The target is a protein N-acetyltransferase of the RimJ/RimL family, from Streptomycetaceae.

Target sequence: MTLHSSHDGGRLVLTQGRLTLREQLPDDAAQLADGKPASLVWIDGVPGDGTSRAASMTVAAAKAGVYQPGWGLFAVIRTEDGVAVGGTGFHGPPDHGSVEIGYDLSESARGEGWATDAARALSEWALAQPEVMVVLATTEPENVASQAVLERVGFTRVADRGELWAYELTSPPA

Starting minibinder: MSEREREREREFNRAHAPALKRLEAFIDEVEANGLAEDPETREEINRLFRLIRRVSFYADEGRS

Structure prediction before any mutation:
Amino acid sequence: MTLHSSHDGGRLVLTQGRLTLREQLPDDAAQLADGKPASLVWIDGVPGDGTSRAASMTVAAAKAGVYQPGWGLFAVIRTEDGVAVGGTGFHGPPDHGSVEIGYDLSESARGEGWATDAARALSEWALAQPEVMVVLATTEPENVASQAVLERVGFTRVADRGELWAYELTSPPA
Amino acid sequence: MSEREREREREFNRAHAPALKRLEAFIDEVEANGLAEDPETREEINRLFRLIRRVSFYADEGRS
Repeated sequence: MTLHSSHDGGRLVLTQGRLTLREQLPDDAAQLADGKPASLVWIDGVPGDGTSRAASMTVAAAKAGVYQPGWGLFAVIRTEDGVAVGGTGFHGPPDHGSVEIGYDLSESARGEGWATDAARALSEWALAQPEVMVVLATTEPENVASQAVLERVGFTRVADRGELWAYELTSPPA
Repeated sequence: MSEREREREREFNRAHAPALKRLEAFIDEVEANGLAEDPETREEINRLFRLIRRVSFYADEGRS
């Protein structure tokens, strides 16, 4: 399935099949960090806690002058109706060829493949960038659902990062 | 959501805000010492943000 990228008012937008990833700029992130919708319709009415935590980091990075467009937080959106179902994004800009991703789904959106679609699209975009050689992700040993998501995208398990299981992807997803 | 999952979320939320406040205090000190534009300092700040995000925004489907 073809990944399309574009910019809308300075924000990166990625579309792949039924999924749209829409970058949340620092002003959007300030709302999300407060549990507000940032002009999006959310499947559960508000962003999830994981998305709000990620947004607070975007706000802090912007205040610190280290926010880098394209390497932050994205709303996970159903392309069909524009409803946000979660958040995904990078932990920061590329560092010695690597980026790390995370994701959070609203409770009502779980179990329908949205995390797989989000991780695939984000990882594919990242690996197309010249400064990225590897995409990293971590999850808990007991989080079987996230382990399956990463394996479906094509991540391979690598050495643990503390108590977290770690995975990497070095080739664009199939 | 299981009670174990709810306790884990509360633990994440409790740790996140203090870690971020410590990072913000460090950044204020960096600015006060005229290092805000130093490339190595900016890289270290990014590294600290990545560490906080790893524990508060990892690959998490929620419940399987």

All structures and binding outcomes here are computed predictions, with no measurements behind them.

Binder R53, in helix 2, lies against target M57 and H91 and hydrogen-bonds to the H91 backbone. Will the target be bound less tightly after R53L?

Prediction: No, more tightly, and this variant becomes the current lead. Leucine gives up the hydrogen bond but keeps both neighbours and adds target A54. This largely nonpolar patch probably suits a hydrocarbon side chain better than a charged one.

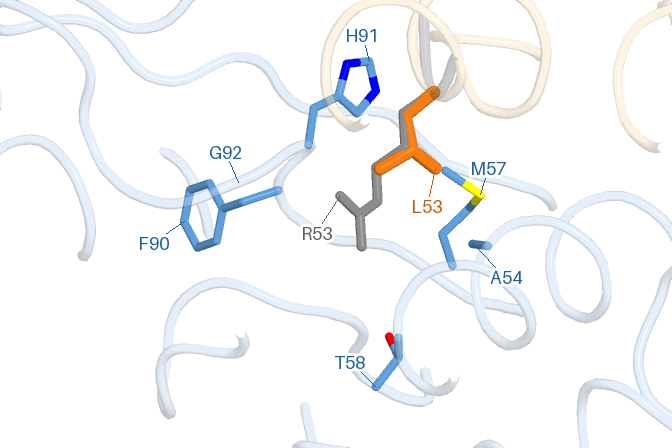
R53L, with the old side chain gray, the new one orange, and target residues including A54, M57 and H91 blue. Throughout, dashed lines are the polar contacts of just the one model drawn; the text goes by what most predictions agree on, which may be fewer bonds.

Binder D60, in the loop after helix 2, hydrogen-bonds to target N143 and pairs backbones with target Y103. Is D60M a favourable change?

Prediction: No, highly unfavourable. Both bonds give way to a backbone bond with target R110, and binder F57 and Y58 lose backbone bonds too. The short, polar aspartate seems to hold the loop in position.

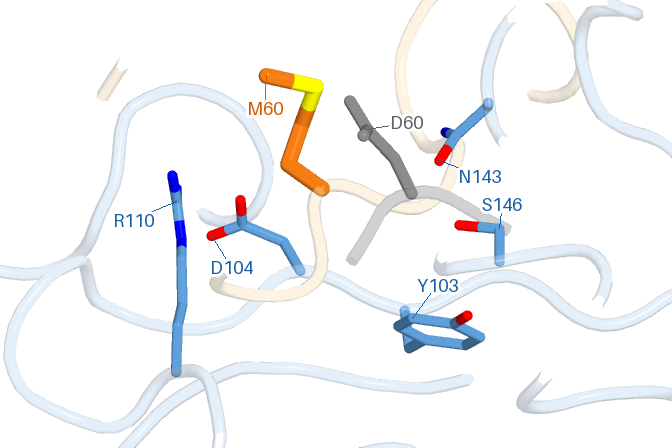
D60M near target Y103, R110 and N143.

Binder G62, further along that loop, only grazes target R110. Does G62Q strengthen, weaken or preserve binding?

Prediction: It weakens binding greatly, leaving no reliable model of the complex. The loop may need glycine's flexibility or small size, though the contacts do not settle this.

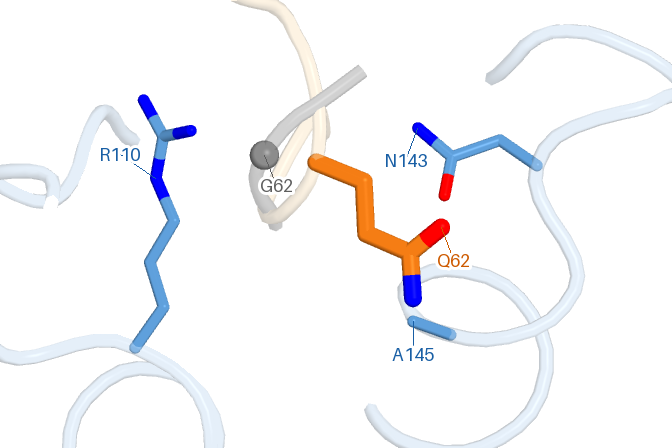
G62Q near target R110, N143 and A145.

Binder L53 touches target A54, M57 and H91, while binder R54 forms a salt bridge with target E100 beside R161. Does L53Y/R54V improve binding?

Prediction: No, binding is far worse, and the binder's placement becomes uncertain. Tyrosine may crowd the patch, and valine cannot form the salt bridge, but their effects cannot be separated.

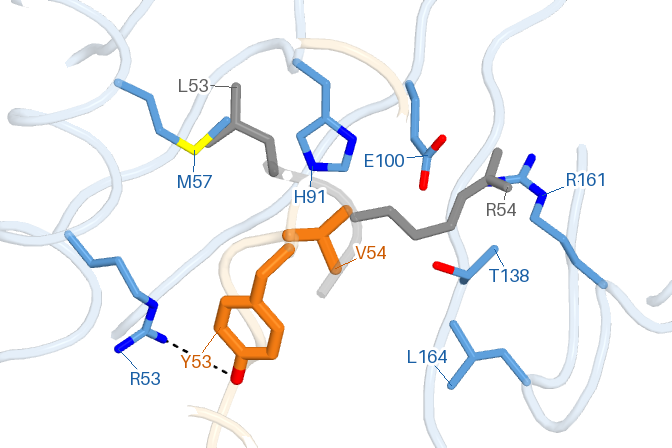
L53Y/R54V near target M57, H91, E100 and R161.

Binder F49, in helix 2, rests on target M57, A60, A61 and V66. Will the target be held less tightly after F49D?

Prediction: Yes, much less tightly, with no convincing bound arrangement. Burying a charge against these nonpolar residues is probably costly.

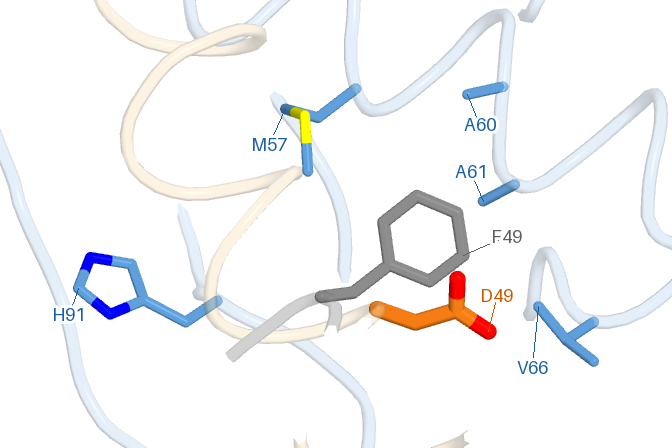
F49D laid onto the current lead's pose, near target M57, A60, A61 and V66.

Binder R8, in helix 1, forms salt bridges with target E140 and E142. Could you say whether R8N is favourable?

Prediction: It is about neutral, and is not carried forward. Asparagine makes no lasting contact, and binder F12 leaves target R53. The salt bridges apparently add little, perhaps because water competes for the charges.

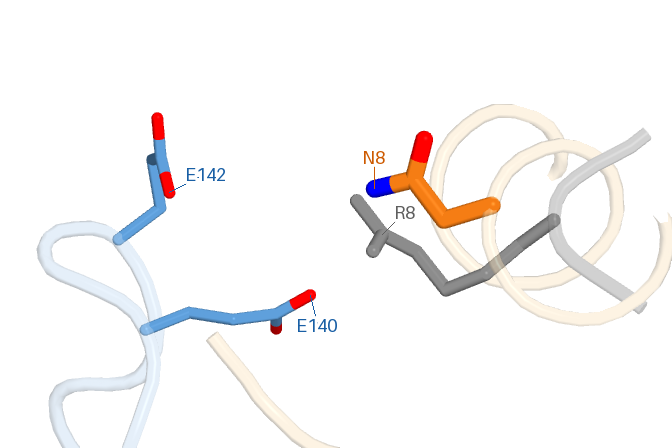
R8N near target E140 and E142.

Binder L20, in helix 1, sits against target S56 and M57. What is your best estimate for L20F?

Prediction: Binding weakens sharply, and no dependable complex emerges. A rigid aromatic ring may be too bulky to fit against this target helix.

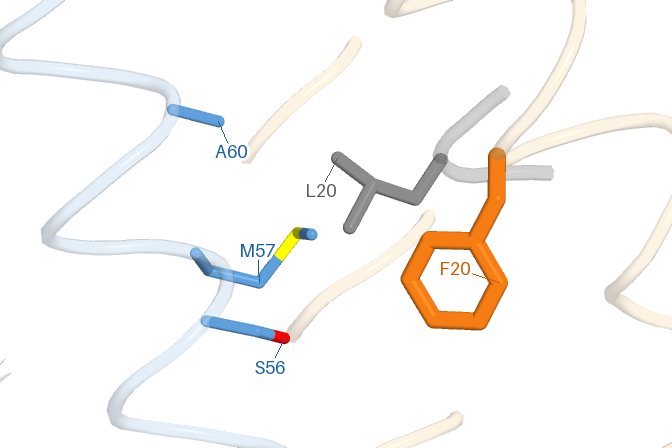
L20F near target S56, M57 and A60.

Binder S56 ends helix 2, touching target R53 and bonding to it through the backbone. Binder F57 nestles among target G50, A54, L73 and strand residues including G89, G102 and Y103. Does S56H/F57R make a better binder?

Prediction: No, it binds far worse and cannot be placed with confidence. Arginine probably suits the ring's pocket poorly, although the larger histidine may also contribute.

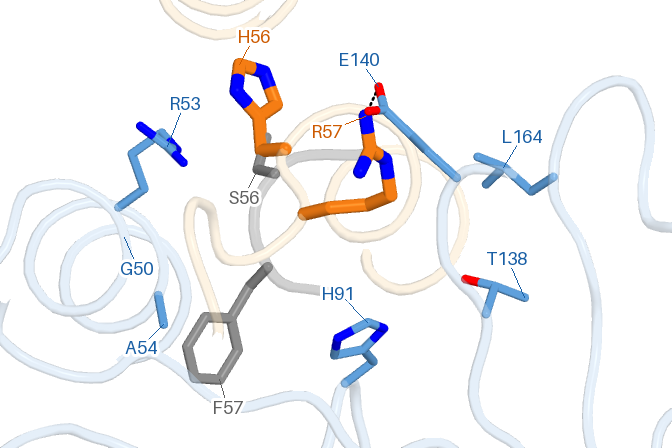
S56H/F57R near target G50, R53, A54 and H91.

Will binding be looser after S56D alone, which replaces the binder serine lying against target R53?

Prediction: Yes, much looser, with no clear docking position. A nearby arginine does not guarantee that an acid will help. This spot may need a small, uncharged side chain.

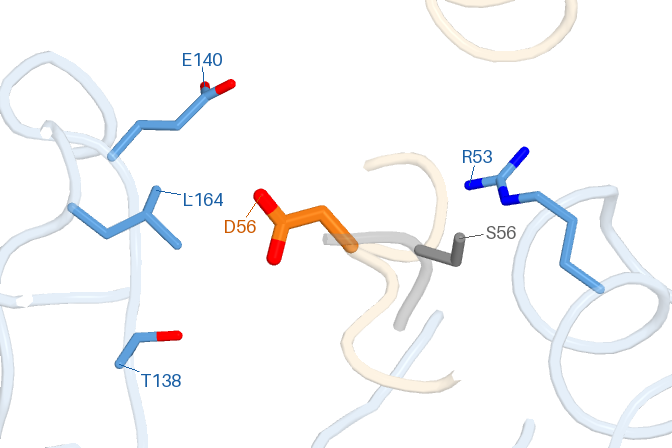
S56D laid onto the current lead's pose, near target R53, T138 and E140.

Binder R54 pairs with target E100, and binder D60 bonds to target Y103 and N143. Would R54N/D60L be favourable?

Prediction: No, strongly unfavourable. Asparagine hydrogen-bonds to target H91 in place of the salt bridge, and leucine merely brushes its surroundings. The result echoes D60M, but either mutation could be responsible.

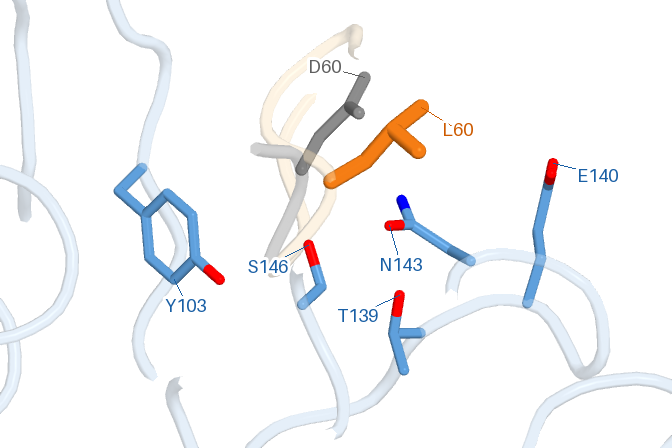
D60L near target Y103, N143 and S146.

Binder F57 fills the pocket lined by target A54, L73 and several glycines. Does F57Q strengthen, weaken or preserve binding?

Prediction: It weakens binding severely, and the model finds no trustworthy fit. Glycines leave backbone exposed for a flat ring to lie on, a role that polar, flexible glutamine probably cannot fill.

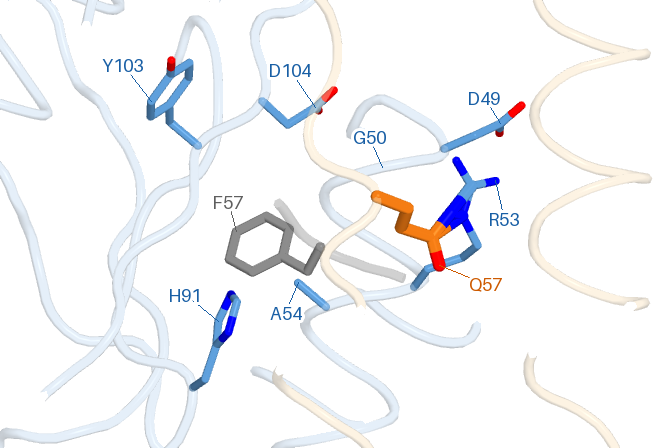
F57Q near target G50, A54, H91 and Y103.

Binder I45, in helix 2, touches target V66. Does I45P increase binding?

Prediction: No, binding falls steeply, and the complex is poorly defined. Proline lacks the backbone hydrogen that a helix relies on, so it probably distorts helix 2.

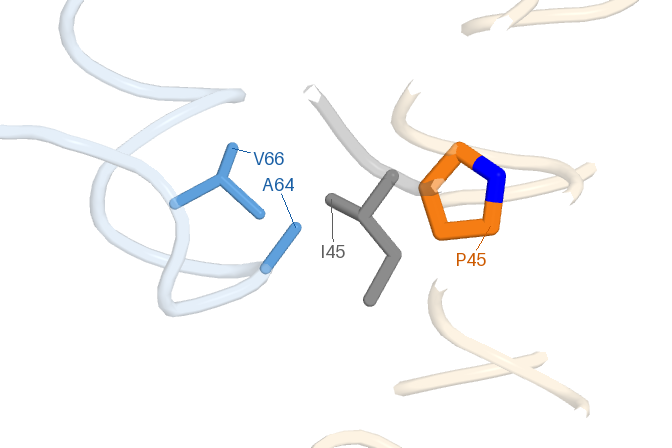
I45P near target A64 and V66.

Binder A59, in the loop, tucks against target Y103 and L150 while its backbone bonds to target T138, T139 and S146. Will the target be bound less tightly after A59Y?

Prediction: Yes, far less tightly, without a credible binding mode. Tyrosine likely overfills a space suited to a methyl group, pushing the backbone away from its partners.

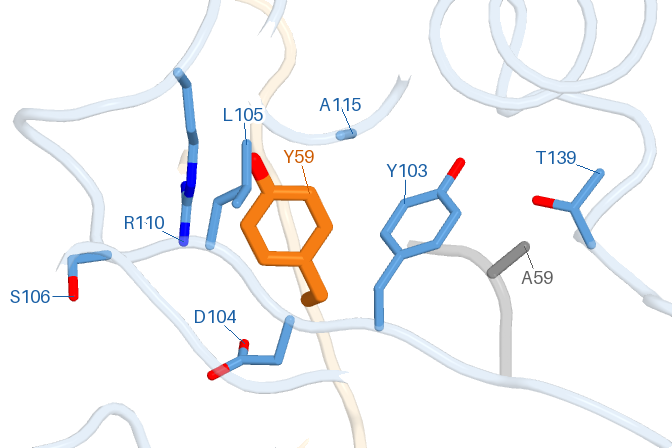
A59Y laid onto the current lead's pose, near target Y103, L105 and T139.

Binder F49 covers target M57, A60, A61 and V66. Is F49I a favourable change?

Prediction: Yes, highly favourable, and it joins R53L in the current lead. Isoleucine keeps only target M57 and A61, but binder I27 gains target A60, binder D28 forms a salt bridge with target K63, and binder I45 shifts from target V66 to A64. Binder L20 loses target M57, and binder R50 loses its salt bridge with target D95. A smaller side chain that remains nonpolar, unlike aspartate, may let the helices settle better.

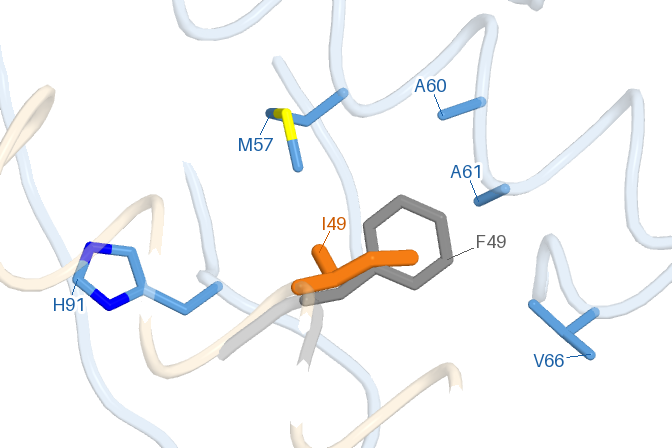
F49I near target M57, A60, A61 and V66.

Binder N46, in helix 2, touches target V66 and P93. Binder E61, in the loop, meets target L105 and hydrogen-bonds to R110, G111 and S146. How would you estimate the effect of N46Q/E61D?

Prediction: It weakens binding. Glutamine keeps its neighbours and adds a bond to the target V66 backbone, while aspartate retains only the backbone bond to target S146. The acid's shorter reach is a plausible cause, though neither mutation is tested alone.

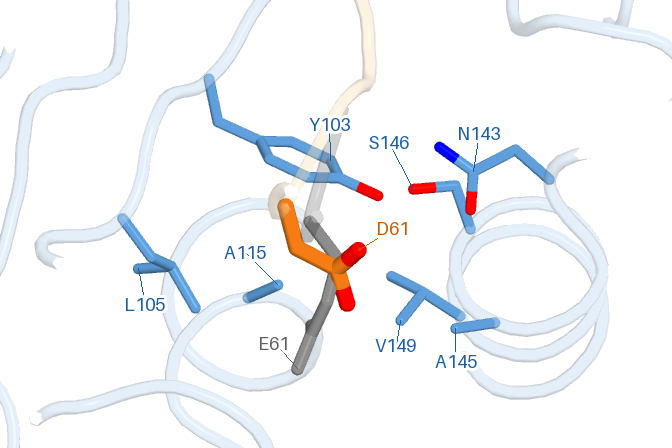
E61D near target L105, A145 and S146.

Binder R50, in helix 2, runs along target H91 and D95 and hydrogen-bonds to the P93 backbone. Does R50L make binding better?

Prediction: No, much worse, with no reliable placement on the target. This target loop seems to need arginine's length and polar tip.

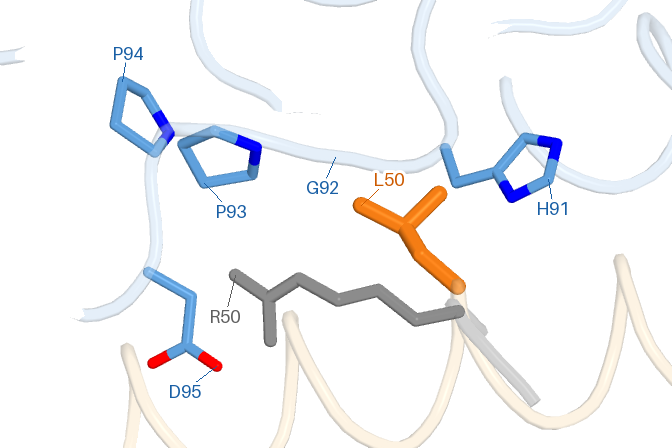
R50L laid onto the current lead's pose, near target H91, P93 and D95.

Binder F12, in helix 1, leans on target R53. Binder Y58, in the loop, lies along target T138 to E140, hydrogen-bonds to E140 and pairs backbones with target Y103. Will binding be less tight after F12R/Y58P?

Prediction: No, tighter, and both mutations are kept. Arginine stays against target R53 despite the like charge and forms a salt bridge with target E140, which binder R8 gives up. Proline retains only the backbone pairing. Binder E61 gains target Y103 but loses its bond to S146. The new charge pair or a stiffer loop could explain the gain, and this trial cannot tell them apart.

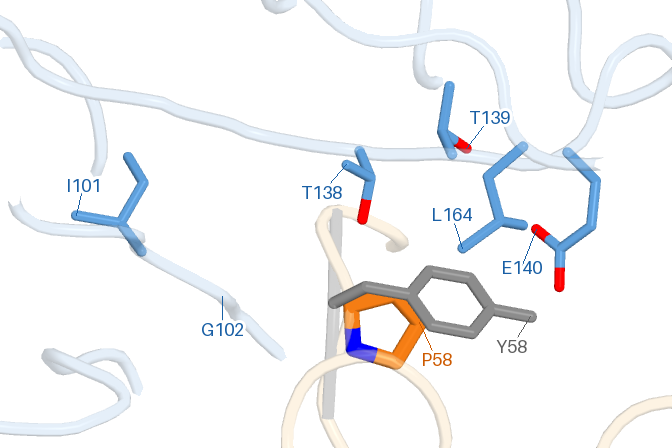
Y58P near target T138, T139 and E140.

The best design overall carries F12R/F49I/R53L/Y58P and is predicted to bind far better than the start, with a confidently modelled interface.

Final sequence: MSERERERERERNRAHAPALKRLEAFIDEVEANGLAEDPETREEINRLIRLILRVSFPADEGRS

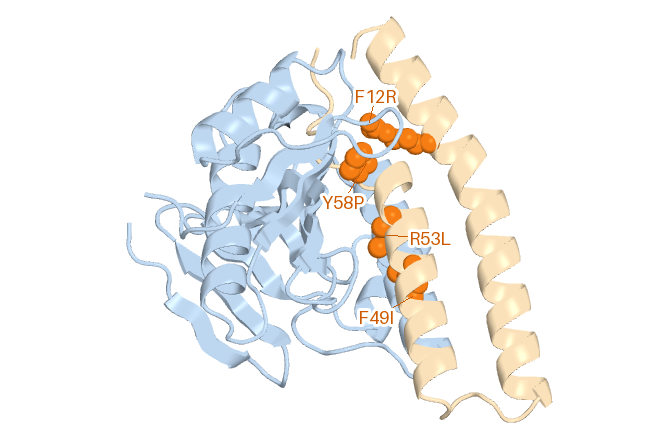
The final complex, with the target pale blue, the binder pale orange and side chains that differ from the start as orange spheres.

What does this target want from a binder?

The predictions favour medium-sized aliphatic side chains at binder positions 49 and 53, around target M57, on an unbroken helix that keeps R50 beside target H91 and P93. They also favour a closely fitted binder loop following the small S56: aromatic F57 in the glycine-lined pocket, tiny A59, hydrogen-bonding D60, probably the longer acid at 61, and glycine at 62. Binder position 8 tolerates losing its charge, and R12 and P58 are favoured as a pair.

On the binder, the predictions argue against added bulk at 20, 59 or 62, aspartate at 49 or 56, polar replacements at 57, nonpolar ones at 50 or 60, and proline at 45 within helix 2.